# Reshaping a nanobody against a Prevotella protein

Our target was a DUF4248 domain-containing protein from an unclassified Prevotella.

Target sequence: MKNLEIRIYGKRELARLYFPKTKTEKGALNNLKLWIKGNTELTEALLACGRAKCAQRYFPEEVTLIIYYLGEP

Starting nanobody, numbered sequentially along the chain: EVQLVESGGGTVQPGGSLRLSCEVSGTSFSIYGMGWDRQAPGKQRELVATIPRSGNTNYADSVKGRFAISRDKDKNTVYLEMNNLKPEDTAVYYCDVLVRYRSTGRFAISWGQGTQVTVSS

Co-folded model of the target and the binder:
């Protein structure tokens, strides 16, 4: 029943949810980025979003895709 | 609007089998993935199986070797074959679909209303 709220997340904010044991936010973000890049279908879906680049945030649609392909944190 | 129609649930004895079906209907969207979730009483909803556009299926560890997900691309229908059912498989099973609407380009996940599966001796 508890599901991640679909909203804008800071990329580091979301990464900390996925990797709570990683000591730094930068380390958690790197882990999340590697996981995303390893999922070809997620990567393709994120490109298909057509979203203007934002270095610091995932928009709700991107969060939807991430949780679908990687599962909830 | 995405409409999902689930069927195939019911009550079976331990060791039994069921086949769930979910037909996805509606217009003006592309399907990016289909799957099944379940929620047992007092538990969080959990992912059971997914089948993305590539066809590379994924399963929860608890059902590997016993459940098989498949889809019929011509009918936008996803199936879950459940074999060697155990009491811990008792749950409401929800079909899910990841879609992208053609008019807006937006992605969304839709769930069905759920179908009850009960495994009891």
């Amino acid at each position: 029943m508890k599901n991640l709220e679909i909203r804008i997340y800071g990329k580091r904010e979301l990464a900390r949810l996925y990797f709570p044991k990683t000591k730094t936010e930068k380390g958690a973000l790197n882990n999340l980025k590697l996981w995303i890049k390893g999922n070809t279908e997620l990567t393709e879906a994120l490109l298909a979003c057509g979203r203007a680049k934002c270095a610091q945030r995932y928009f709700p649609e991107e969060v939807t895709l991430i949780i679908y392909y990687l599962g909830e944190p | 609007e995405v409409q999902l129609v689930e069927s195939g649930g019911g009550t079976v004895q331990p060791g039994g089998s069921l086949r769930l079906s979910c037909e996805v209907s509606g217009t003006s969207f592309s399907i990016y993935g289909m799957g099944w979730d379940r929620q047992a009483p007092g538990k969080q909803r959990e992912l059971v199986a997914t089948i993305p556009r590539s066809g590379n299926t994924n399963y929860a560890d608890s059902v590997k070797g016993r459940f098989a997900i498949s889809r019929d691309k011509d009918k936008n229908t996803v199936y879950l074959e459940m074999n060697n059912l155990k009491p811990e498989d008792t749950a409401v099973y929800y079909c899910d679909v990841l879609v992208r609407y053609r008019s807006t380009g937006r992605f969304a996940i839709s769930w069905g209303q759920g179908t009850q599966v009960t495994v009891s001796s």

All the structures and binding changes here were predicted by computer, not measured.

## Design 1

We began with two swaps in the binder, Pro52 to Leu in CDR2 and Arg106 to Tyr in CDR3. The proline rested against the target's Glu41, while the arginine only grazed its Glu61.

The way I read the prediction, this pair was a loss for binding. No reliable pose emerged to show which swap was responsible, and we kept the starting design.

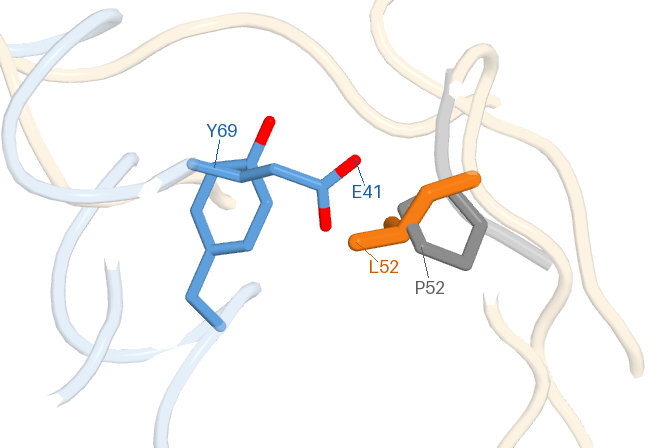
Pro52 to Leu, laid onto the earlier pose, with the old side chain in gray, the new one in orange, and target Glu41 and Tyr69 in blue. Each close-up shows one of several predicted models, with close polar atoms joined by dashes; the text goes by what most predictions agree on, which may be fewer bonds.

## Design 2

Next came Ser54 to Ala in CDR2 and Leu98 to Tyr in CDR3. The serine hydrogen-bonded to target Glu41 through both side chain and backbone, and the leucine nestled against target Leu65, Tyr68 and Tyr69.

These swaps, I should note, weakened predicted affinity, and we dropped them. The model could not place the binder with confidence. Alanine has no hydroxyl to offer the glutamate, and tyrosine may have crowded the leucine's niche, so either could have hurt.

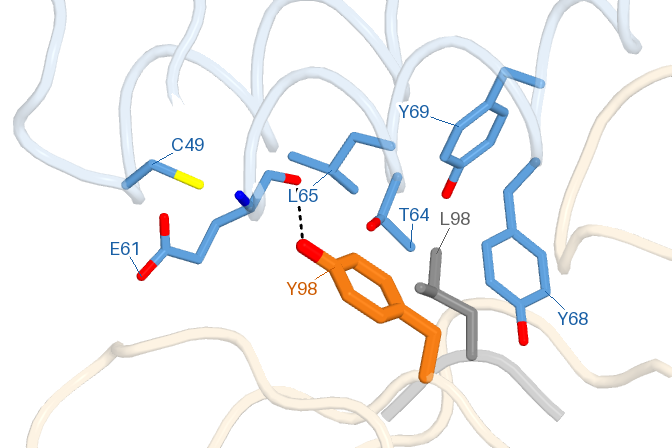
Leu98 to Tyr, with target Cys49, Glu61, Thr64, Leu65, Tyr68 and Tyr69.

## Design 3

Here we had a single swap in CDR3, Arg100 to Tyr. The arginine lay against target Ala48 and hydrogen-bonded to its backbone.

It seemed from the prediction that this variant bound less strongly than the best design so far, so the arginine stayed. The pose was uncertain, but I suspect a stiff ring could not reach that backbone as a long, flexible donor could.

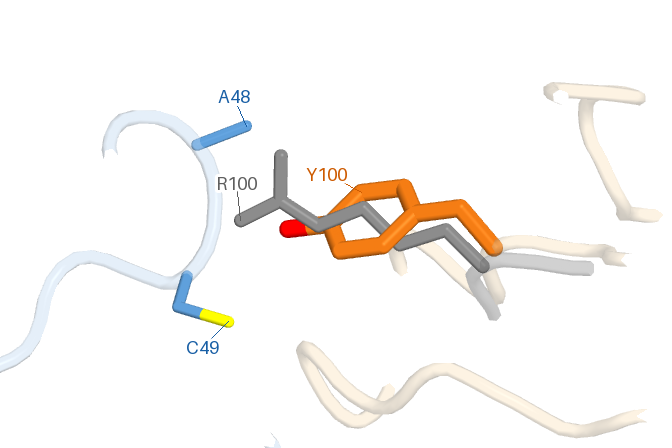
Arg100 to Tyr, beside target Ala48 and Cys49.

## Design 4

This design combined Gly35 to Thr in CDR1 with Arg100 to Asn. The glycine just brushed target Tyr68, and the arginine, you'll recall, held target Ala48.

The computed consequence for complex formation was a loss, with no dependable pose, and neither swap was kept. Asparagine can donate hydrogen bonds but may have been too short for this one. The threonine could equally have taken up space needed near Tyr68.

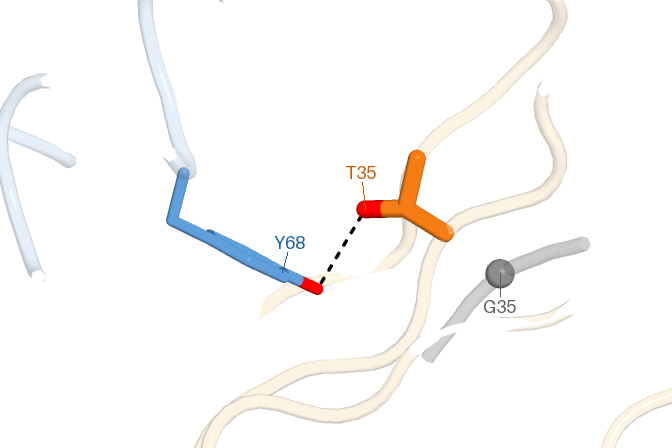
Gly35 to Thr, beside target Tyr68.

## Design 5

Then came Phe107 to Trp in CDR3. The phenylalanine sat among target Ala45, Ala48, Cys49, Glu61 and Leu65, and its backbone hydrogen-bonded to that glutamate.

The variant's predicted affinity probably sank below that of the best design so far, and we kept phenylalanine. With no trustworthy pose, I can only infer that the larger double ring fitted poorly in this mostly nonpolar patch.

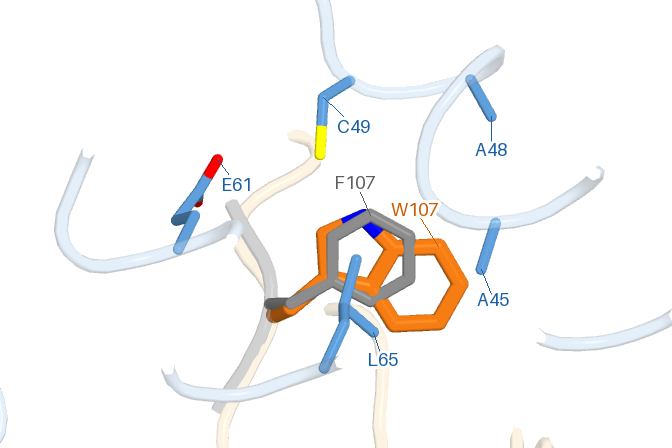
Phe107 to Trp, among target Ala45, Ala48, Cys49, Glu61 and Leu65.

## Design 6

Staying in CDR3, we had Asp96 to Tyr together with Arg100 to Tyr. The aspartate hydrogen-bonded to target Tyr68, and the arginine to the backbone of target Ala48.

As I saw it, this was a predicted loss for binding, so the starting design remained our base. The binder's placement was unresolved. A carboxylate is a good partner for a tyrosine hydroxyl, but Arg100 to Tyr had already lost on its own, so I can't assign a cost to replacing the aspartate.

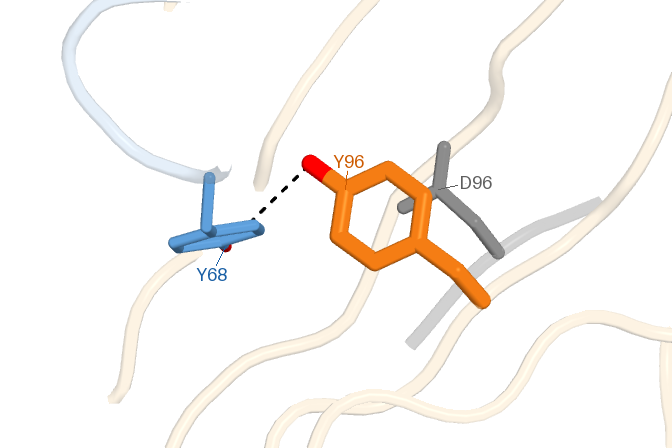
Asp96 to Tyr, beside target Tyr68.

## Design 7

Ile109 to Val trimmed one carbon from a CDR3 side chain that leaned on target Thr64 and Tyr68.

Note that this swap improved predicted affinity, giving us a new best design so far. Val109 still touched Tyr68 but let go of Thr64, and the binder's Thr50 now met Tyr68 too. Perhaps the smaller side chain let the binder settle more comfortably around that ring.

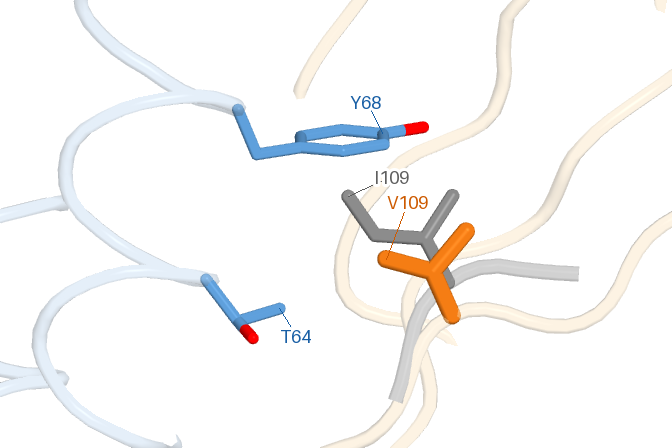
Ile109 to Val, with target Thr64 and Tyr68.

## Design 8

On that background came two CDR2 swaps, Pro52 to Tyr and Ser54 to Asn. The proline by now rested on target Tyr69, while the serine still hydrogen-bonded to target Glu41.

In the model, this variant seemed to bind more strongly than the best design so far, and both swaps went forward. Tyr52 spread across target Glu41, Tyr68 and Tyr69. Asn54 bonded to Glu41 through its side chain, though the backbone bond was absent. My guess is that the broad ring suited the target's two tyrosines, but the swaps were not tested separately.

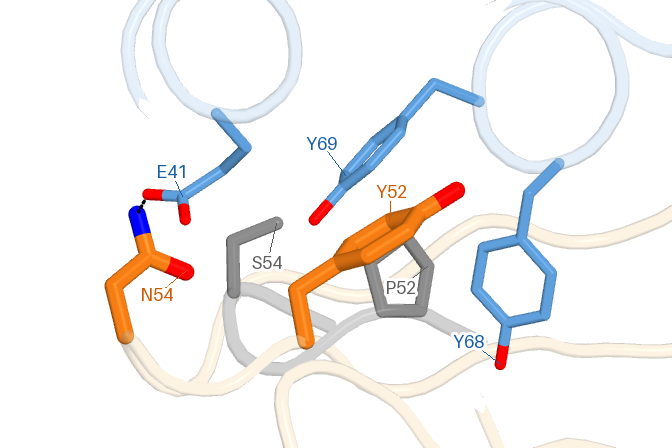
Pro52 to Tyr and Ser54 to Asn, with target Glu41, Tyr68 and Tyr69.

## Design 9

Next was Thr50 to His in CDR2, where the threonine lay against target Tyr68.

For complex formation, the predicted consequence was a large gain, and we carried the histidine forward. His50 kept the contact with Tyr68 and added a hydrogen bond to its backbone. This swap came alone, so it earned the credit, probably because an imidazole offers both a flat packing face and a nitrogen for hydrogen bonding.

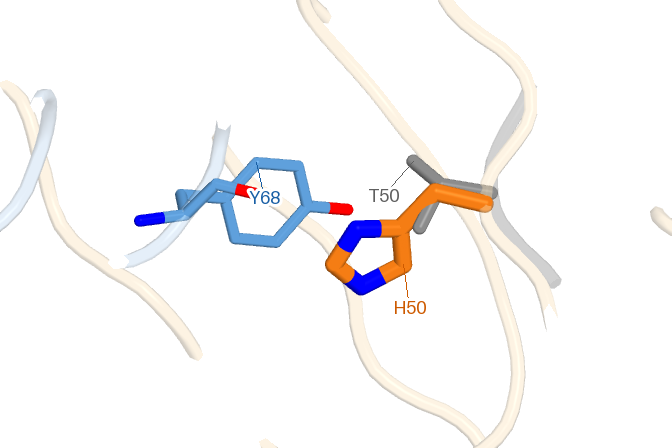
Thr50 to His, beside target Tyr68.

## Design 10

Back in CDR3, Phe107 to Leu came with Val109 to Gly. The phenylalanine covered the patch around target Ala45, Cys49 and Leu65, and the valine touched target Tyr68.

Predicted affinity probably fell far below that of the best design so far, and we discarded the pair. No convincing pose emerged. Both swaps removed nonpolar surface, and glycine may also have loosened the loop, but I can't divide the blame.

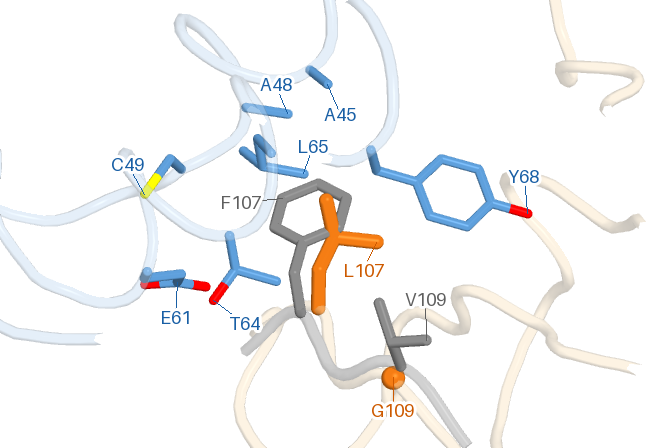
Phe107 to Leu and Val109 to Gly, laid onto the earlier pose, with target Ala45, Ala48, Cys49, Glu61, Thr64, Leu65 and Tyr68.

## Design 11

This design paired Tyr52 to Phe in CDR2 with Gly105 to Lys in CDR3. The tyrosine contacted target Glu41, Tyr68 and Tyr69, whereas the glycine scarcely reached target Glu61.

To my eye, the prediction showed a gain for binding, and this became the best design so far. Phe52 stayed on both tyrosines but left Glu41, and the binder's Asn58 gained a hydrogen bond to the backbone of target Tyr69. Lys105 still only skimmed Glu61. Losing the hydroxyl may have let CDR2 reseat itself, although the lysine's positive charge near a glutamate could also have helped.

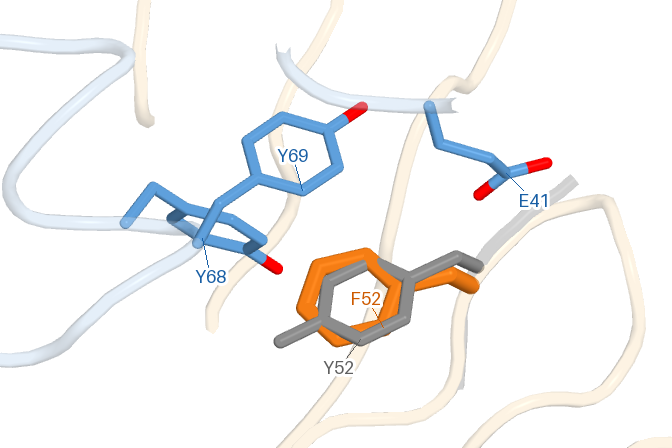
Tyr52 to Phe, with target Glu41, Tyr68 and Tyr69.

## Design 12

Then we had Gly35 to Leu and Phe52 to Leu. The glycine sat at the fringe of target Tyr68, and the phenylalanine lay on target Tyr68 and Tyr69.

These swaps, I should note, greatly weakened predicted affinity and were dropped. The pose was uncertain. Both designs with leucine at 52 had now lost, but so had both with a side chain at 35. Poorer ring packing, crowding or both could explain that.

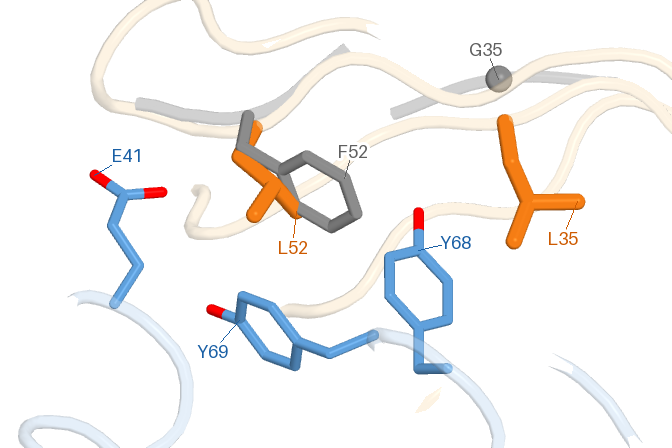
Phe52 to Leu and Gly35 to Leu, laid onto the earlier pose, with target Glu41, Tyr68 and Tyr69.

## Design 13

Leu98 to Phe changed only the CDR3 residue lying against target Leu65, Tyr68 and Tyr69.

This variant appeared, by prediction, to bind far less strongly than the best design so far, so leucine stayed. The model found no secure arrangement. Together with the earlier tyrosine here, that suggested to me a niche that accepted a branched aliphatic chain but had little room for a ring.

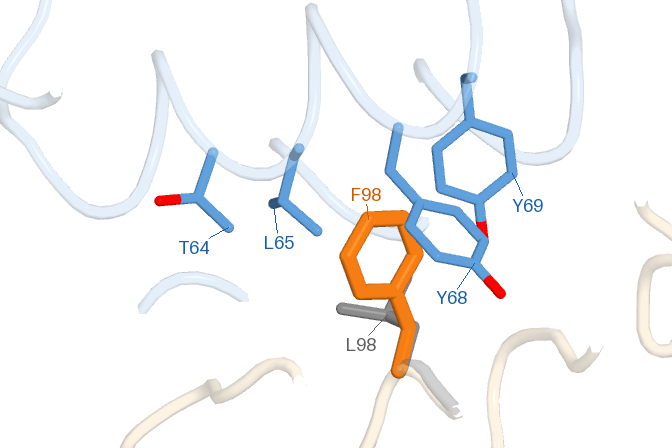
Leu98 to Phe, laid onto the earlier pose, with target Thr64, Leu65, Tyr68 and Tyr69.

## Design 14

Here Tyr32 to Trp in CDR1 accompanied Phe107 to Pro. The tyrosine hardly touched target Tyr69, while the phenylalanine filled its nonpolar patch and made a backbone hydrogen bond to target Glu61.

The modelled consequence for the complex was a large loss, and we kept neither swap. Trp32 reached target Ala45, but Pro107 retained only packing against target Glu61 and Leu65, and the binder's Asn58 lost its bond to Tyr69. Proline has neither an aromatic ring nor a backbone NH to donate, which made it my main suspect, though it was not tested alone.

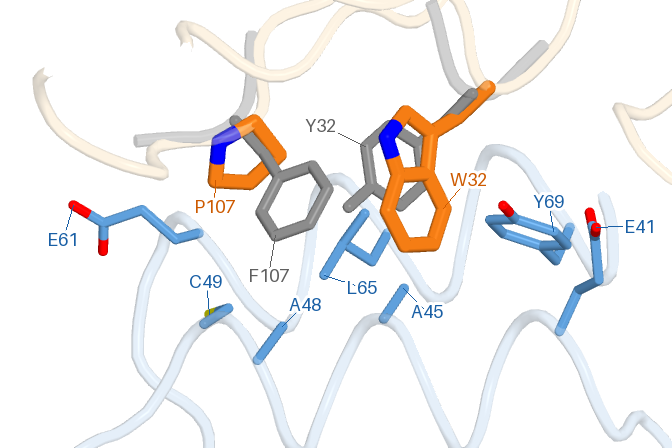
Phe107 to Pro and Tyr32 to Trp, with target Glu41, Ala45, Ala48, Cys49, Glu61, Leu65 and Tyr69.

## Design 15

Next came Gly33 to Leu in CDR1 and Phe52 to Ser. The glycine's backbone hydrogen-bonded to target Tyr68, and the phenylalanine covered target Tyr68 and Tyr69.

The variant's computed affinity probably dropped below that of the best design so far, and we set it aside. Leu33 now touched both tyrosines, and the binder's Ser52, Asn54 and Asn56 hydrogen-bonded to target Glu41. Binder Asp37 gained a salt bridge to target Lys2, while binder Gln44 lost contact with that lysine. Also gone were the backbone bonds from binder positions 33 and 34 to Tyr68, and the bond from Asn58 to Tyr69. I infer that the new polar contacts could not repay the disruption around the tyrosines.

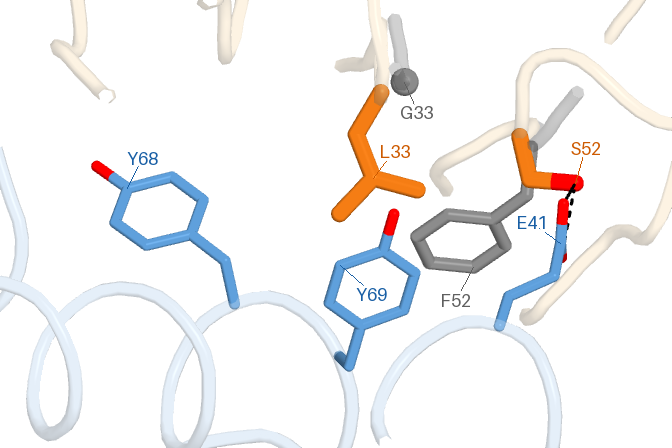
Phe52 to Ser and Gly33 to Leu, with target Glu41, Tyr68 and Tyr69.

## Design 16

This design joined Tyr32 to Pro in CDR1 with Asn58 to Ser in CDR2. The tyrosine made glancing contact with target Tyr69, and the asparagine hydrogen-bonded to that residue's backbone.

The way I saw it, this was a large predicted loss for binding, and the pair was rejected. There was no reliable pose to inspect. Serine may have been too short to keep the bond, or proline may have bent the neighbouring CDR1 backbone away from target Tyr68.

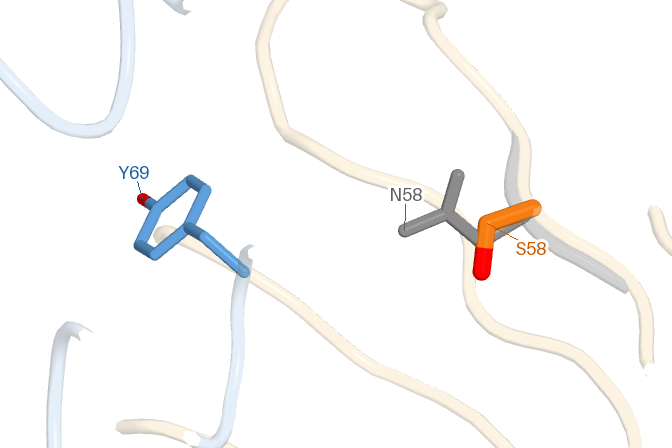
Asn58 to Ser, laid onto the earlier pose, beside target Tyr69.

## What this target wants from a binder

The best design overall was Design 11, which carried Thr50 to His, Pro52 to Phe, Ser54 to Asn, Gly105 to Lys and Ile109 to Val. It was predicted to bind far better than the start, with a confidently modelled interface.

Final sequence: EVQLVESGGGTVQPGGSLRLSCEVSGTSFSIYGMGWDRQAPGKQRELVAHIFRNGNTNYADSVKGRFAISRDKDKNTVYLEMNNLKPEDTAVYYCDVLVRYRSTKRFAVSWGQGTQVTVSS

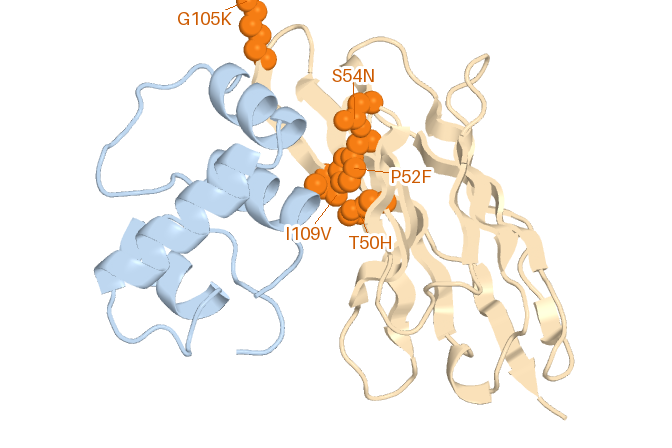
The whole final complex, with the target in pale blue, the binder in pale orange and the side chains that differ from the start as orange spheres.

So what did the predictions favor? Above all, they favored a binder that surrounded the target's Tyr68 and Tyr69. The clearest evidence was for histidine at binder position 50, which both packed and hydrogen-bonded, and a compact valine at 109. An aromatic ring at 52 also looked useful, though it always came with another swap. The binder's Asp96, Asn58 and the backbone of Gly33 and Met34 supplied further hydrogen bonds to those tyrosines.

In CDR3, the predictions preferred leucine at 98, phenylalanine at 107 on the target's nonpolar patch, and a long donor, arginine, at 100 for the backbone of target Ala48. At the edges, a polar binder residue at 54 met target Glu41, and the framework's Gln44 and Arg45 met the target's N-terminal loop.

The predictions argued against rings at binder position 98, tyrosine at 100 and tryptophan at 107. Less certainly, because those swaps came in pairs, they also discouraged shrinking 107, stripping 109 to glycine, or adding side chains at Gly33 and Gly35.